The target is a BRCT domain-containing protein from Staphylococcus aureus, possibly just one domain of it. The site spans helices, strands and loops, mixing hydrophobic side chains with acidic ones.

Target sequence: MHIKSHIFYGKHICFTGALKSFTRKDIAQKITDIGSIFDHSVKKTTNYLIVGNLENLEKTHNYKKSSKIIKAEKLLNEGQDIEILSEMDFLKFL

Starting antibody Fv: VH: QVQLQESGPGLVKPSETLSLTCTVSGSSFLFFHAHWVRQPPGKGLEGLGVIYHNGDTYYNSALMSRVTISKDNSKSQVSLKMSSLTAADTAVYYCARIVPKGERSVWGQGTTVTVSS VL: DIQMTQSPSSLSASLGDRVTISCSASQGISNYLNWYQQKPDGTVKLLIYYASNLKSGVPSRFSGSGSGTDYTLTISSLQPEDIATYYCQQSYSKPYTFGGGTKLEIK

Predicted starting complex, target first:
Amino acid sequence: MHIKSHIFYGKHICFTGALKSFTRKDIAQKITDIGSIFDHSVKKTTNYLIVGNLENLEKTHNYKKSSKIIKAEKLLNEGQDIEILSEMDFLKFL
Amino acid sequence: QVQLQESGPGLVKPSETLSLTCTVSGSSFLFFHAHWVRQPPGKGLEGLGVIYHNGDTYYNSALMSRVTISKDNSKSQVSLKMSSLTAADTAVYYCARIVPKGERSVWGQGTTVTVSS
Amino acid sequence: DIQMTQSPSSLSASLGDRVTISCSASQGISNYLNWYQQKPDGTVKLLIYYASNLKSGVPSRFSGSGSGTDYTLTISSLQPEDIATYYCQQSYSKPYTFGGGTKLEIK
Repeated sequence: MHIKSHIFYGKHICFTGALKSFTRKDIAQKITDIGSIFDHSVKKTTNYLIVGNLENLEKTHNYKKSSKIIKAEKLLNEGQDIEILSEMDFLKFL
Repeated sequence: QVQLQESGPGLVKPSETLSLTCTVSGSSFLFFHAHWVRQPPGKGLEGLGVIYHNGDTYYNSALMSRVTISKDNSKSQVSLKMSSLTAADTAVYYCARIVPKGERSVWGQGTTVTVSS
Repeated sequence: DIQMTQSPSSLSASLGDRVTISCSASQGISNYLNWYQQKPDGTVKLLIYYASNLKSGVPSRFSGSGSGTDYTLTISSLQPEDIATYYCQQSYSKPYTFGGGTKLEIK
């Protein structure tokens, strides 16, 4: 049963980094229940990359980028419809 | 949902510097890019430039000597500064995120700036 | 900067008419072209992205076509709420640039 009014409905969502609130399996199931598509890697069709612990990295101003973040930034610069969210922002919208 | 809100002075004097801000909500600002676009009364839309999340900027070549776009990640704000104002700079100023290959482009309401003695 | 030339600058048409608006770029832009509608109150809304993709919620009477340097916005049957100014905008090369606009009015 999908939630068609949800902002994540029909969206491709990829994750990088450990999430505080969920295992990967549990969050994959939760977004699939909403009607999202779980992406194992960042692709041209990916709409969101969710970054675990991003907010803490922002505070330190010393930010190591995963290969998924680098790929998402490249796609964003090439004009793809992709958004990078912190875990905190993702949870607010979930 | 992503929302953009422009703010700044409504009236400025010729020769002074315009300073506008665009406040972003509903997204993780660290990775946000923003455009500034203006529209003089009775005229069309004119892009002023863009700033990307890494700080890279690209400016309208006709205006680049007078325009600076910057961002403040701690305030979730993108700023526009434009020096040496004349009456021709009277316009509605918009901030926007433009997504070339998707539908999630977003525009602010616009803020009116009048340049007058 | 890529120059965008839009024609006509104004257009008067009857309800139910098929309306076409043309947009030409100073170089090839590989379908990196958006169409926007600006209502008289100044509100700017995306209609079409990447030359031909209709934004969700936009009526199906709107369509976009073209390639290379030449692009077209079509309204298949003009409705009263379509009174607006329409802009094309290239997103191939930064900074992005706009056409001069087409003001659409009802006869």

Residues are numbered sequentially along each chain, not by an antibody scheme. At the start, CDR-H1 and CDR-H2 lay against a surface including target E58, E73, L76 and I84, while CDR-H3 met the stretch from target G79 to E83. All structures and mutation effects here were computed, not measured. Each round began from the best design so far, called the parent, and only improvements were carried forward.

## Round 1: L30Y and H33N

Heavy-chain L30Y and H33N likely made a tighter binder than the starting design, and the variant became the parent. Y30 stayed against target E58 and traded L54 for L57, while N33 exchanged packing on target L76 for a hydrogen bond to N77. Light-chain K94 lost its own bond to that asparagine. Either mutation could account for the gain.

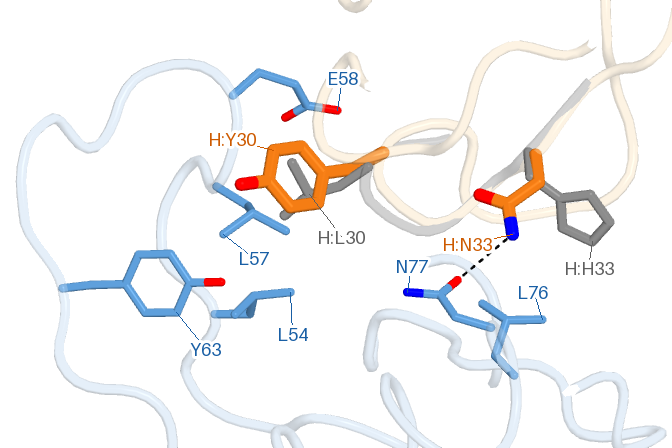
Heavy-chain L30Y and H33N, with old side chains in gray, new ones in orange, and target residues including L57, E58, L76 and N77 in blue. The close-ups each come from a single predicted structure, whose polar contacts are dashed; the text counts only contacts that most of the models share.

## Round 2: R104N

With heavy-chain R104N, the antibody was predicted to bind far more loosely. The arginine had formed salt bridges with target D81 and E83 and hydrogen bonds to Y48 and the N47 and D81 backbones. The variant could not be placed reliably, probably because asparagine lacks both the reach and the charge.

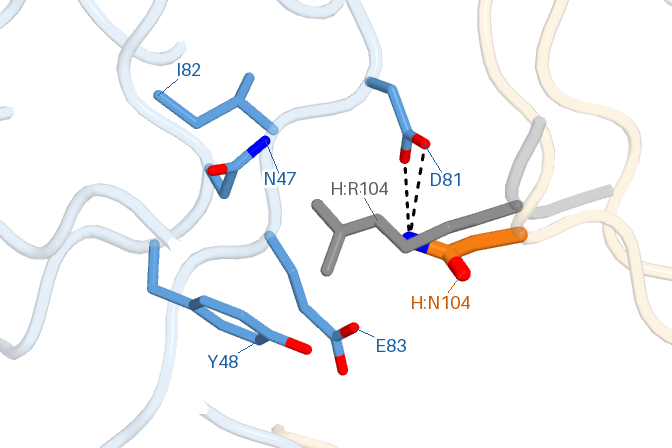
Heavy-chain R104N with target N47, Y48, D81 and E83.

## Round 3: H53I and P100L

Owing to heavy-chain H53I and P100L, the modelled complex weakened sharply. In the parent, H53 had rested on target E73 and P100 on target G79. No dependable binding arrangement emerged to show which change did the damage.

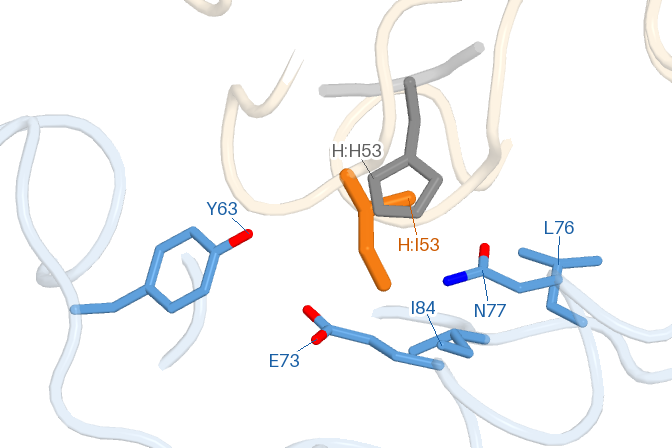
Heavy-chain H53I with target E73, L76 and N77.

## Round 4: F31L and Y32F

Heavy-chain F31L with light-chain Y32F was predicted to be unfavorable. L31 gained target A72, L76 and E83 as neighbors but lost L57, and heavy-chain S28 lost its hydrogen bond to the target S86 backbone. Light-chain position 32 only grazed target E78, before and after.

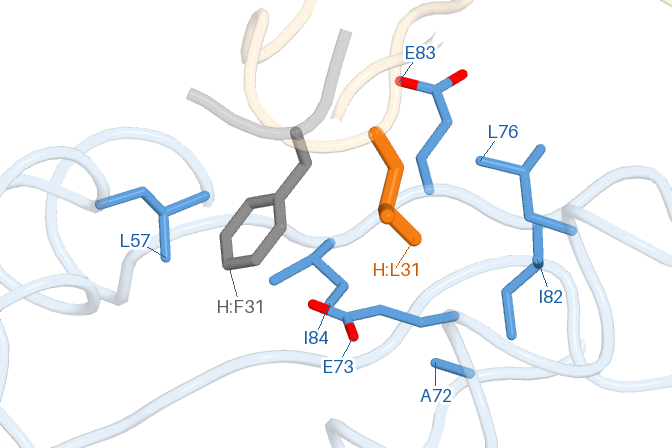
Heavy-chain F31L with target L57, E73, L76 and I84.

## Round 5: G102N

Heavy-chain G102N sent predicted binding far below the parent's. The glycine had only brushed target D81, yet the variant had no reliable pose. Glycine permits backbone shapes that other residues resist, and CDR-H3 may need that freedom here.

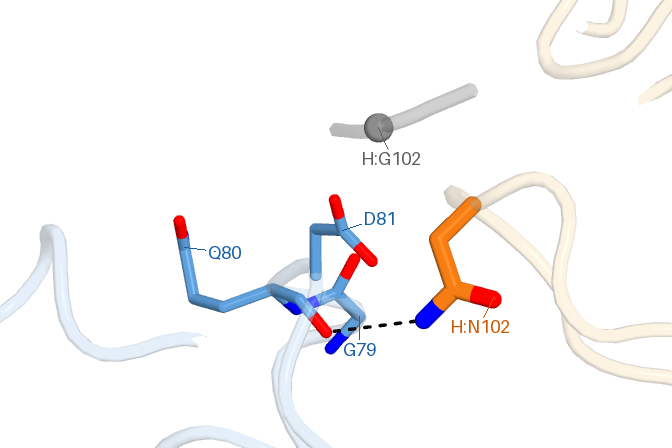
Heavy-chain G102N with target G79, Q80 and D81.

## Round 6: F31L

Heavy-chain F31L alone likely made a much looser binder. Leucine again reached target L76 but not L57, and heavy-chain S28 traded its bonds to target S86 and D89 for one to the I84 backbone. An aromatic ring may seat this loop better. The milder loss in round 4 suggests that light-chain Y32F compensated, though its contacts do not show how.

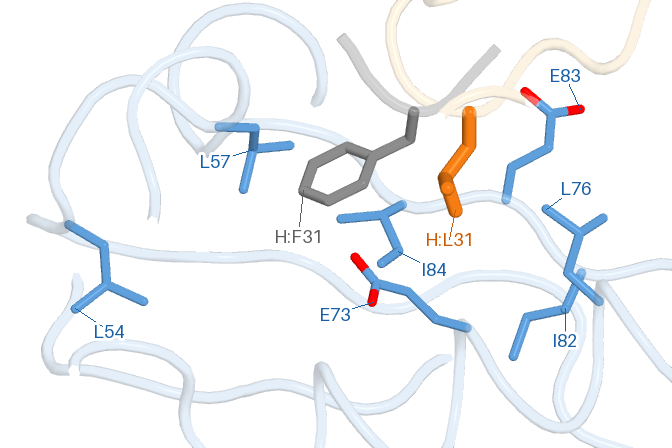
Heavy-chain F31L with target L54, L57, L76 and I84.

## Round 7: F31Y

With heavy-chain F31Y, the antibody was predicted to bind more tightly, and the mutation was kept. Tyrosine preserved the ring's packing on target L57, E73 and I84, added L76, and hydrogen-bonded to T60 and E73. A ring tipped with a hydroxyl seems to suit this partly hydrophobic, partly polar patch.

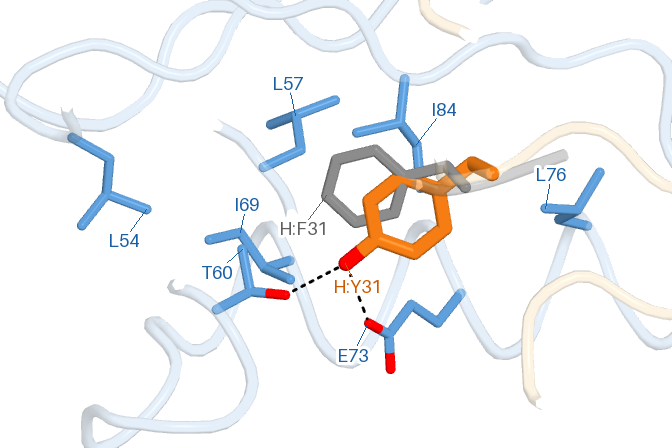
Heavy-chain F31Y with target L57, T60, E73, L76 and I84.

## Round 8: Y52R

Heavy-chain Y52R weakened the modelled complex. The tyrosine had scarcely touched target N77, whereas arginine hydrogen-bonded to it, so the contacts do not explain the loss.

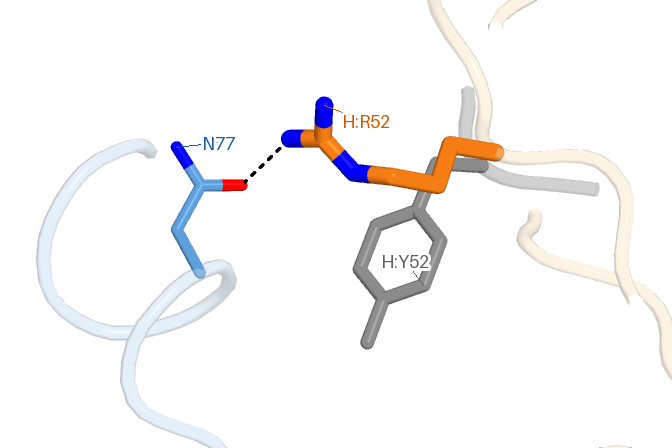
Heavy-chain Y52R with target N77.

## Round 9: N33Y and P100N

Heavy-chain N33Y and P100N were computed to be unfavorable. Y33 packed against target L76 and bonded to the G79 and Q80 backbones, while N100 bonded to those of target E78 and G79. However, heavy-chain K101 lost its backbone bond to G79, so the new contacts may have displaced a better arrangement.

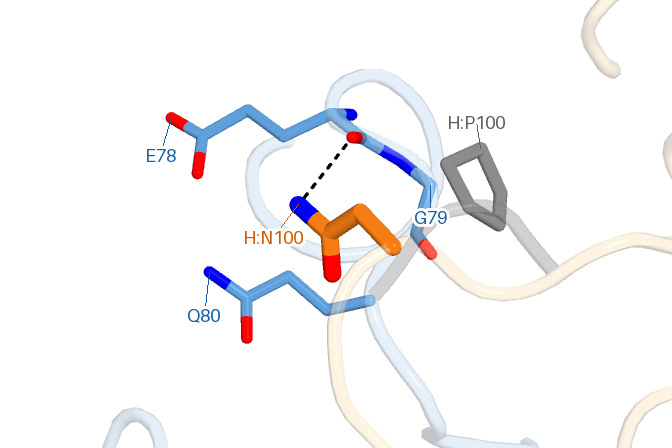
Heavy-chain P100N with target E78, G79 and Q80.

## Round 10: Y30L and E103D

Heavy-chain Y30L and E103D brought predicted binding down steeply. L30 touched target L54, giving up the tyrosine's contacts with L57, E58 and H61. D103 lost a backbone hydrogen bond to target D81 and put its negative charge near that acid. Lost packing and repulsion could both have contributed.

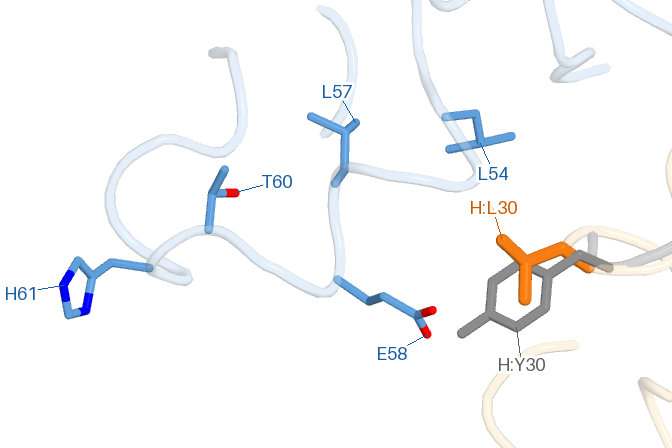
Heavy-chain Y30L with target L54, L57, E58 and H61.

## Round 11: S27N and G102P

Heavy-chain S27N and G102P likely made a far looser binder. S27 had hydrogen-bonded to target E83, but the variant's placement was too uncertain to trace new contacts. Rigid proline may have distorted CDR-H3, consistent with round 5, although S27N could share the blame.

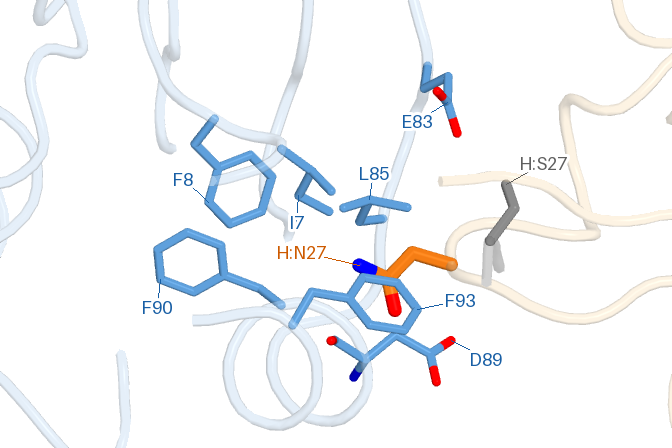
Heavy-chain S27N, laid onto the parent's pose, with target E83, L85 and D89.

## Round 12: H53Y and Y32R

With heavy-chain H53Y and light-chain Y32R, the antibody was predicted to bind more tightly, and both entered the parent. Y53 kept a hydrogen bond to target N77 and added packing on L76, while heavy-chain framework residue N73 gained a bond to target E58. R32 made no consistent contact, which points toward the tyrosine, but neither mutation was tested alone.

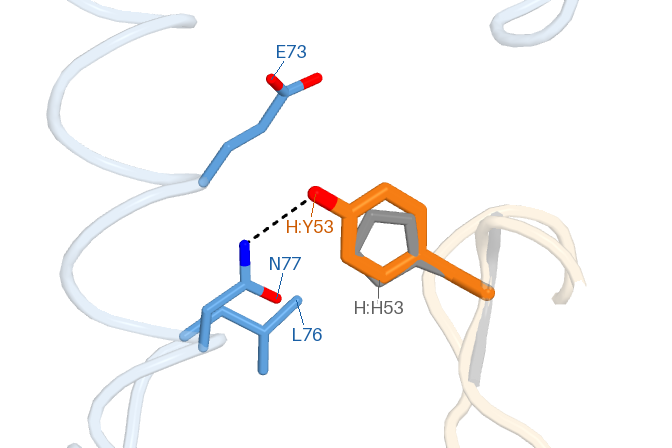
Heavy-chain H53Y with target E73, L76 and N77.

## Round 13: Y30L and P100S

Owing to heavy-chain Y30L and P100S, the modelled complex weakened. L30 swapped target L57 for L54, heavy-chain Y31 lost target L57 and T60, and heavy-chain N73 lost its bond to target E58. S100 still lay against target G79, so the visible losses clustered around position 30, though the serine may also have mattered.

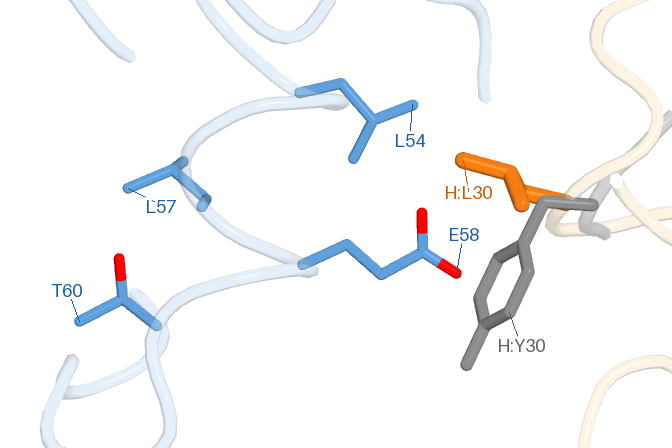
Heavy-chain Y30L with target L54, L57, E58 and T60.

## Round 14: G102Y

Heavy-chain G102Y was predicted to be strongly unfavorable. The tyrosine reached target K11, N47, Y48 and E83, but the antibody shifted, separating heavy-chain S27 from target E83 and heavy-chain S28 from target L85 and S86. Making room for the ring apparently cost more than its contacts returned.

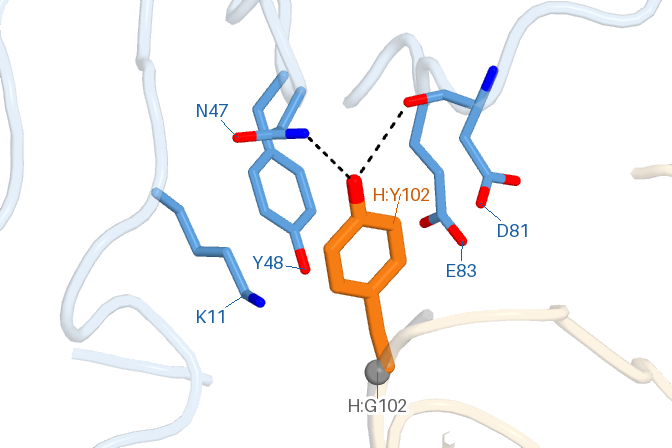
Heavy-chain G102Y, with the parent laid onto the new pose, beside target K11, N47, Y48 and E83.

## Round 15: S28K and N33P

Heavy-chain S28K and N33P left predicted binding far below the parent's. K28 still touched target L85 but lacked serine's hydrogen bonds to S86 and D89, and formed no salt bridge in exchange. P33 packed against target L76 but may have strained CDR-H1, where Y31 lost its bond to target T60.

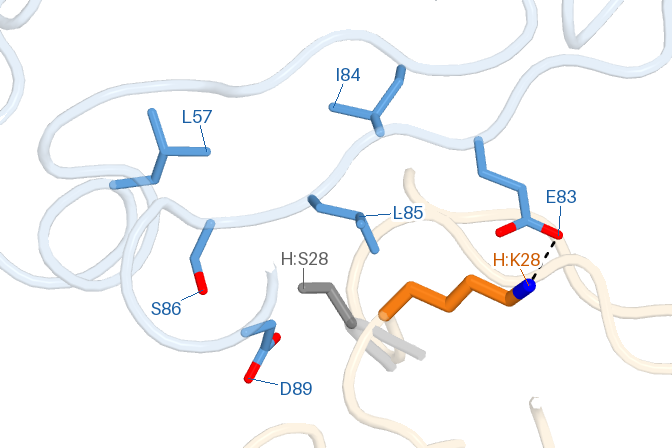
Heavy-chain S28K with target L85, S86 and D89.

## Round 16: Y53L and R104D

Heavy-chain Y53L and R104D likely made a much looser binder, with no trustworthy pose. A leucine side chain cannot replace tyrosine's bond to target N77, and aspartate would presumably repel target D81 and E83. Round 2 suggests that losing the arginine was enough.

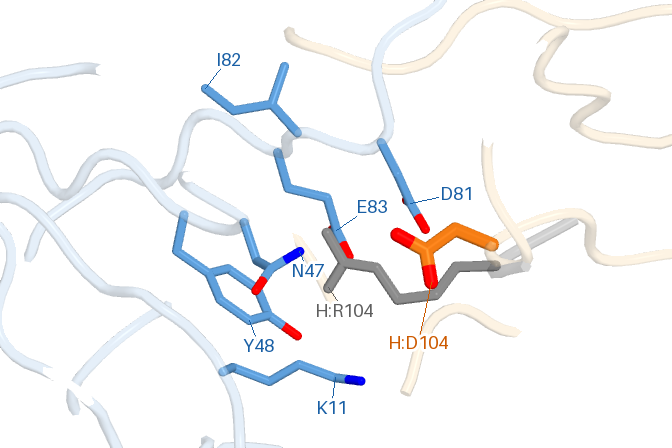
Heavy-chain R104D, laid onto the parent's pose, with target Y48, D81 and E83.

## Round 17: Y31R

With heavy-chain Y31R, the antibody was predicted to bind far more loosely. Arginine formed salt bridges with target E58 and E73, but approached the positive K65 and gave up L57, T60 and L76. Charge pairing seemed a poor substitute for the ring's fit.

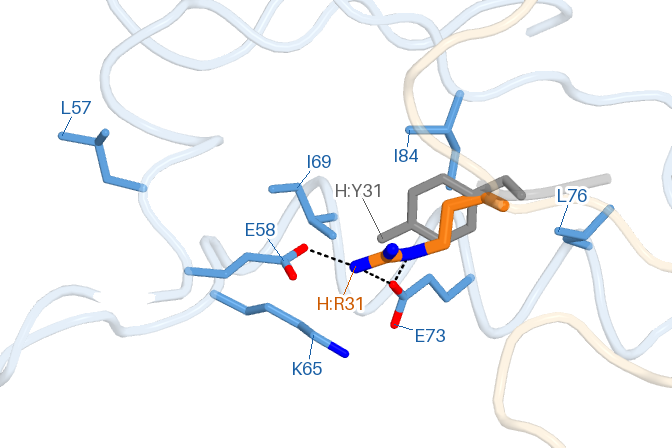
Heavy-chain Y31R with target L57, E58, K65 and E73.

## Round 18: Y30G and Y53F

Heavy-chain Y30G and Y53F together weakened the modelled complex. Glycine lost the packing on target L57 and E58, while F53 touched target E73, L76 and N77 without the hydrogen bond. Bonds from heavy-chain Y31 and N73 to target T60 and E58, respectively, also disappeared. Either mutation could have been responsible.

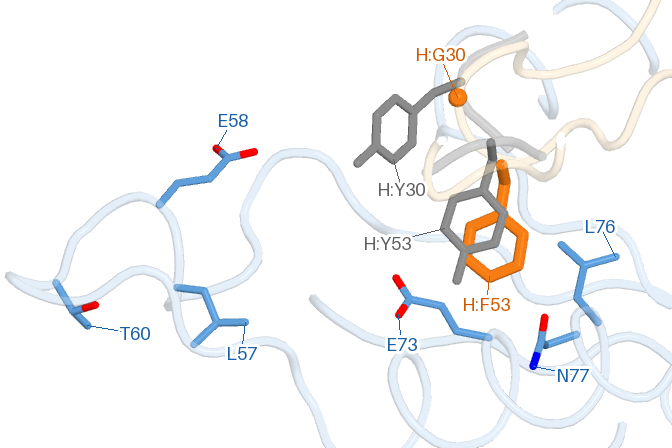
Heavy-chain Y53F and Y30G with target L57, E58, L76 and N77.

## What the predictions favor

The best design came from round 12 and was predicted to bind far better than the start. It carried heavy-chain L30Y, F31Y, H33N and H53Y, plus light-chain Y32R.

Final design: VH: QVQLQESGPGLVKPSETLSLTCTVSGSSFYYFNAHWVRQPPGKGLEGLGVIYYNGDTYYNSALMSRVTISKDNSKSQVSLKMSSLTAADTAVYYCARIVPKGERSVWGQGTTVTVSS VL: DIQMTQSPSSLSASLGDRVTISCSASQGISNRLNWYQQKPDGTVKLLIYYASNLKSGVPSRFSGSGSGTDYTLTISSLQPEDIATYYCQQSYSKPYTFGGGTKLEIK

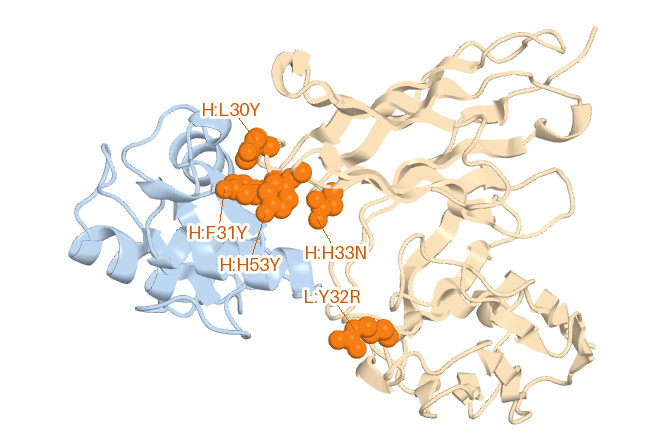
The final complex, with the target in pale blue, the binder in pale orange and side chains changed from the start as orange spheres.

The heavy chain carried the interface, and against the target's helices the predictions favor tyrosines. The evidence is clearest at heavy-chain position 31, where tyrosine packed among target L57, L76 and I84 while bonding to T60 and E73. Heavy-chain Y30, against target L57 and E58, and Y53, against target L76 and N77, fit the same picture but were only tested alongside other mutations.

Elsewhere, the predictions favor keeping what the heavy chain began with: a long, positive R104 for target D81 and E83, glycine at 102, and the K101 backbone paired with target G79. Less directly, they support proline at heavy-chain 100 and small hydrogen-bonding serines at 27 and 28. They argue against leucine or arginine at heavy-chain 31, arginine at 52, a short or acidic residue at 104, and added bulk at 102, even when a substitution brings new contacts.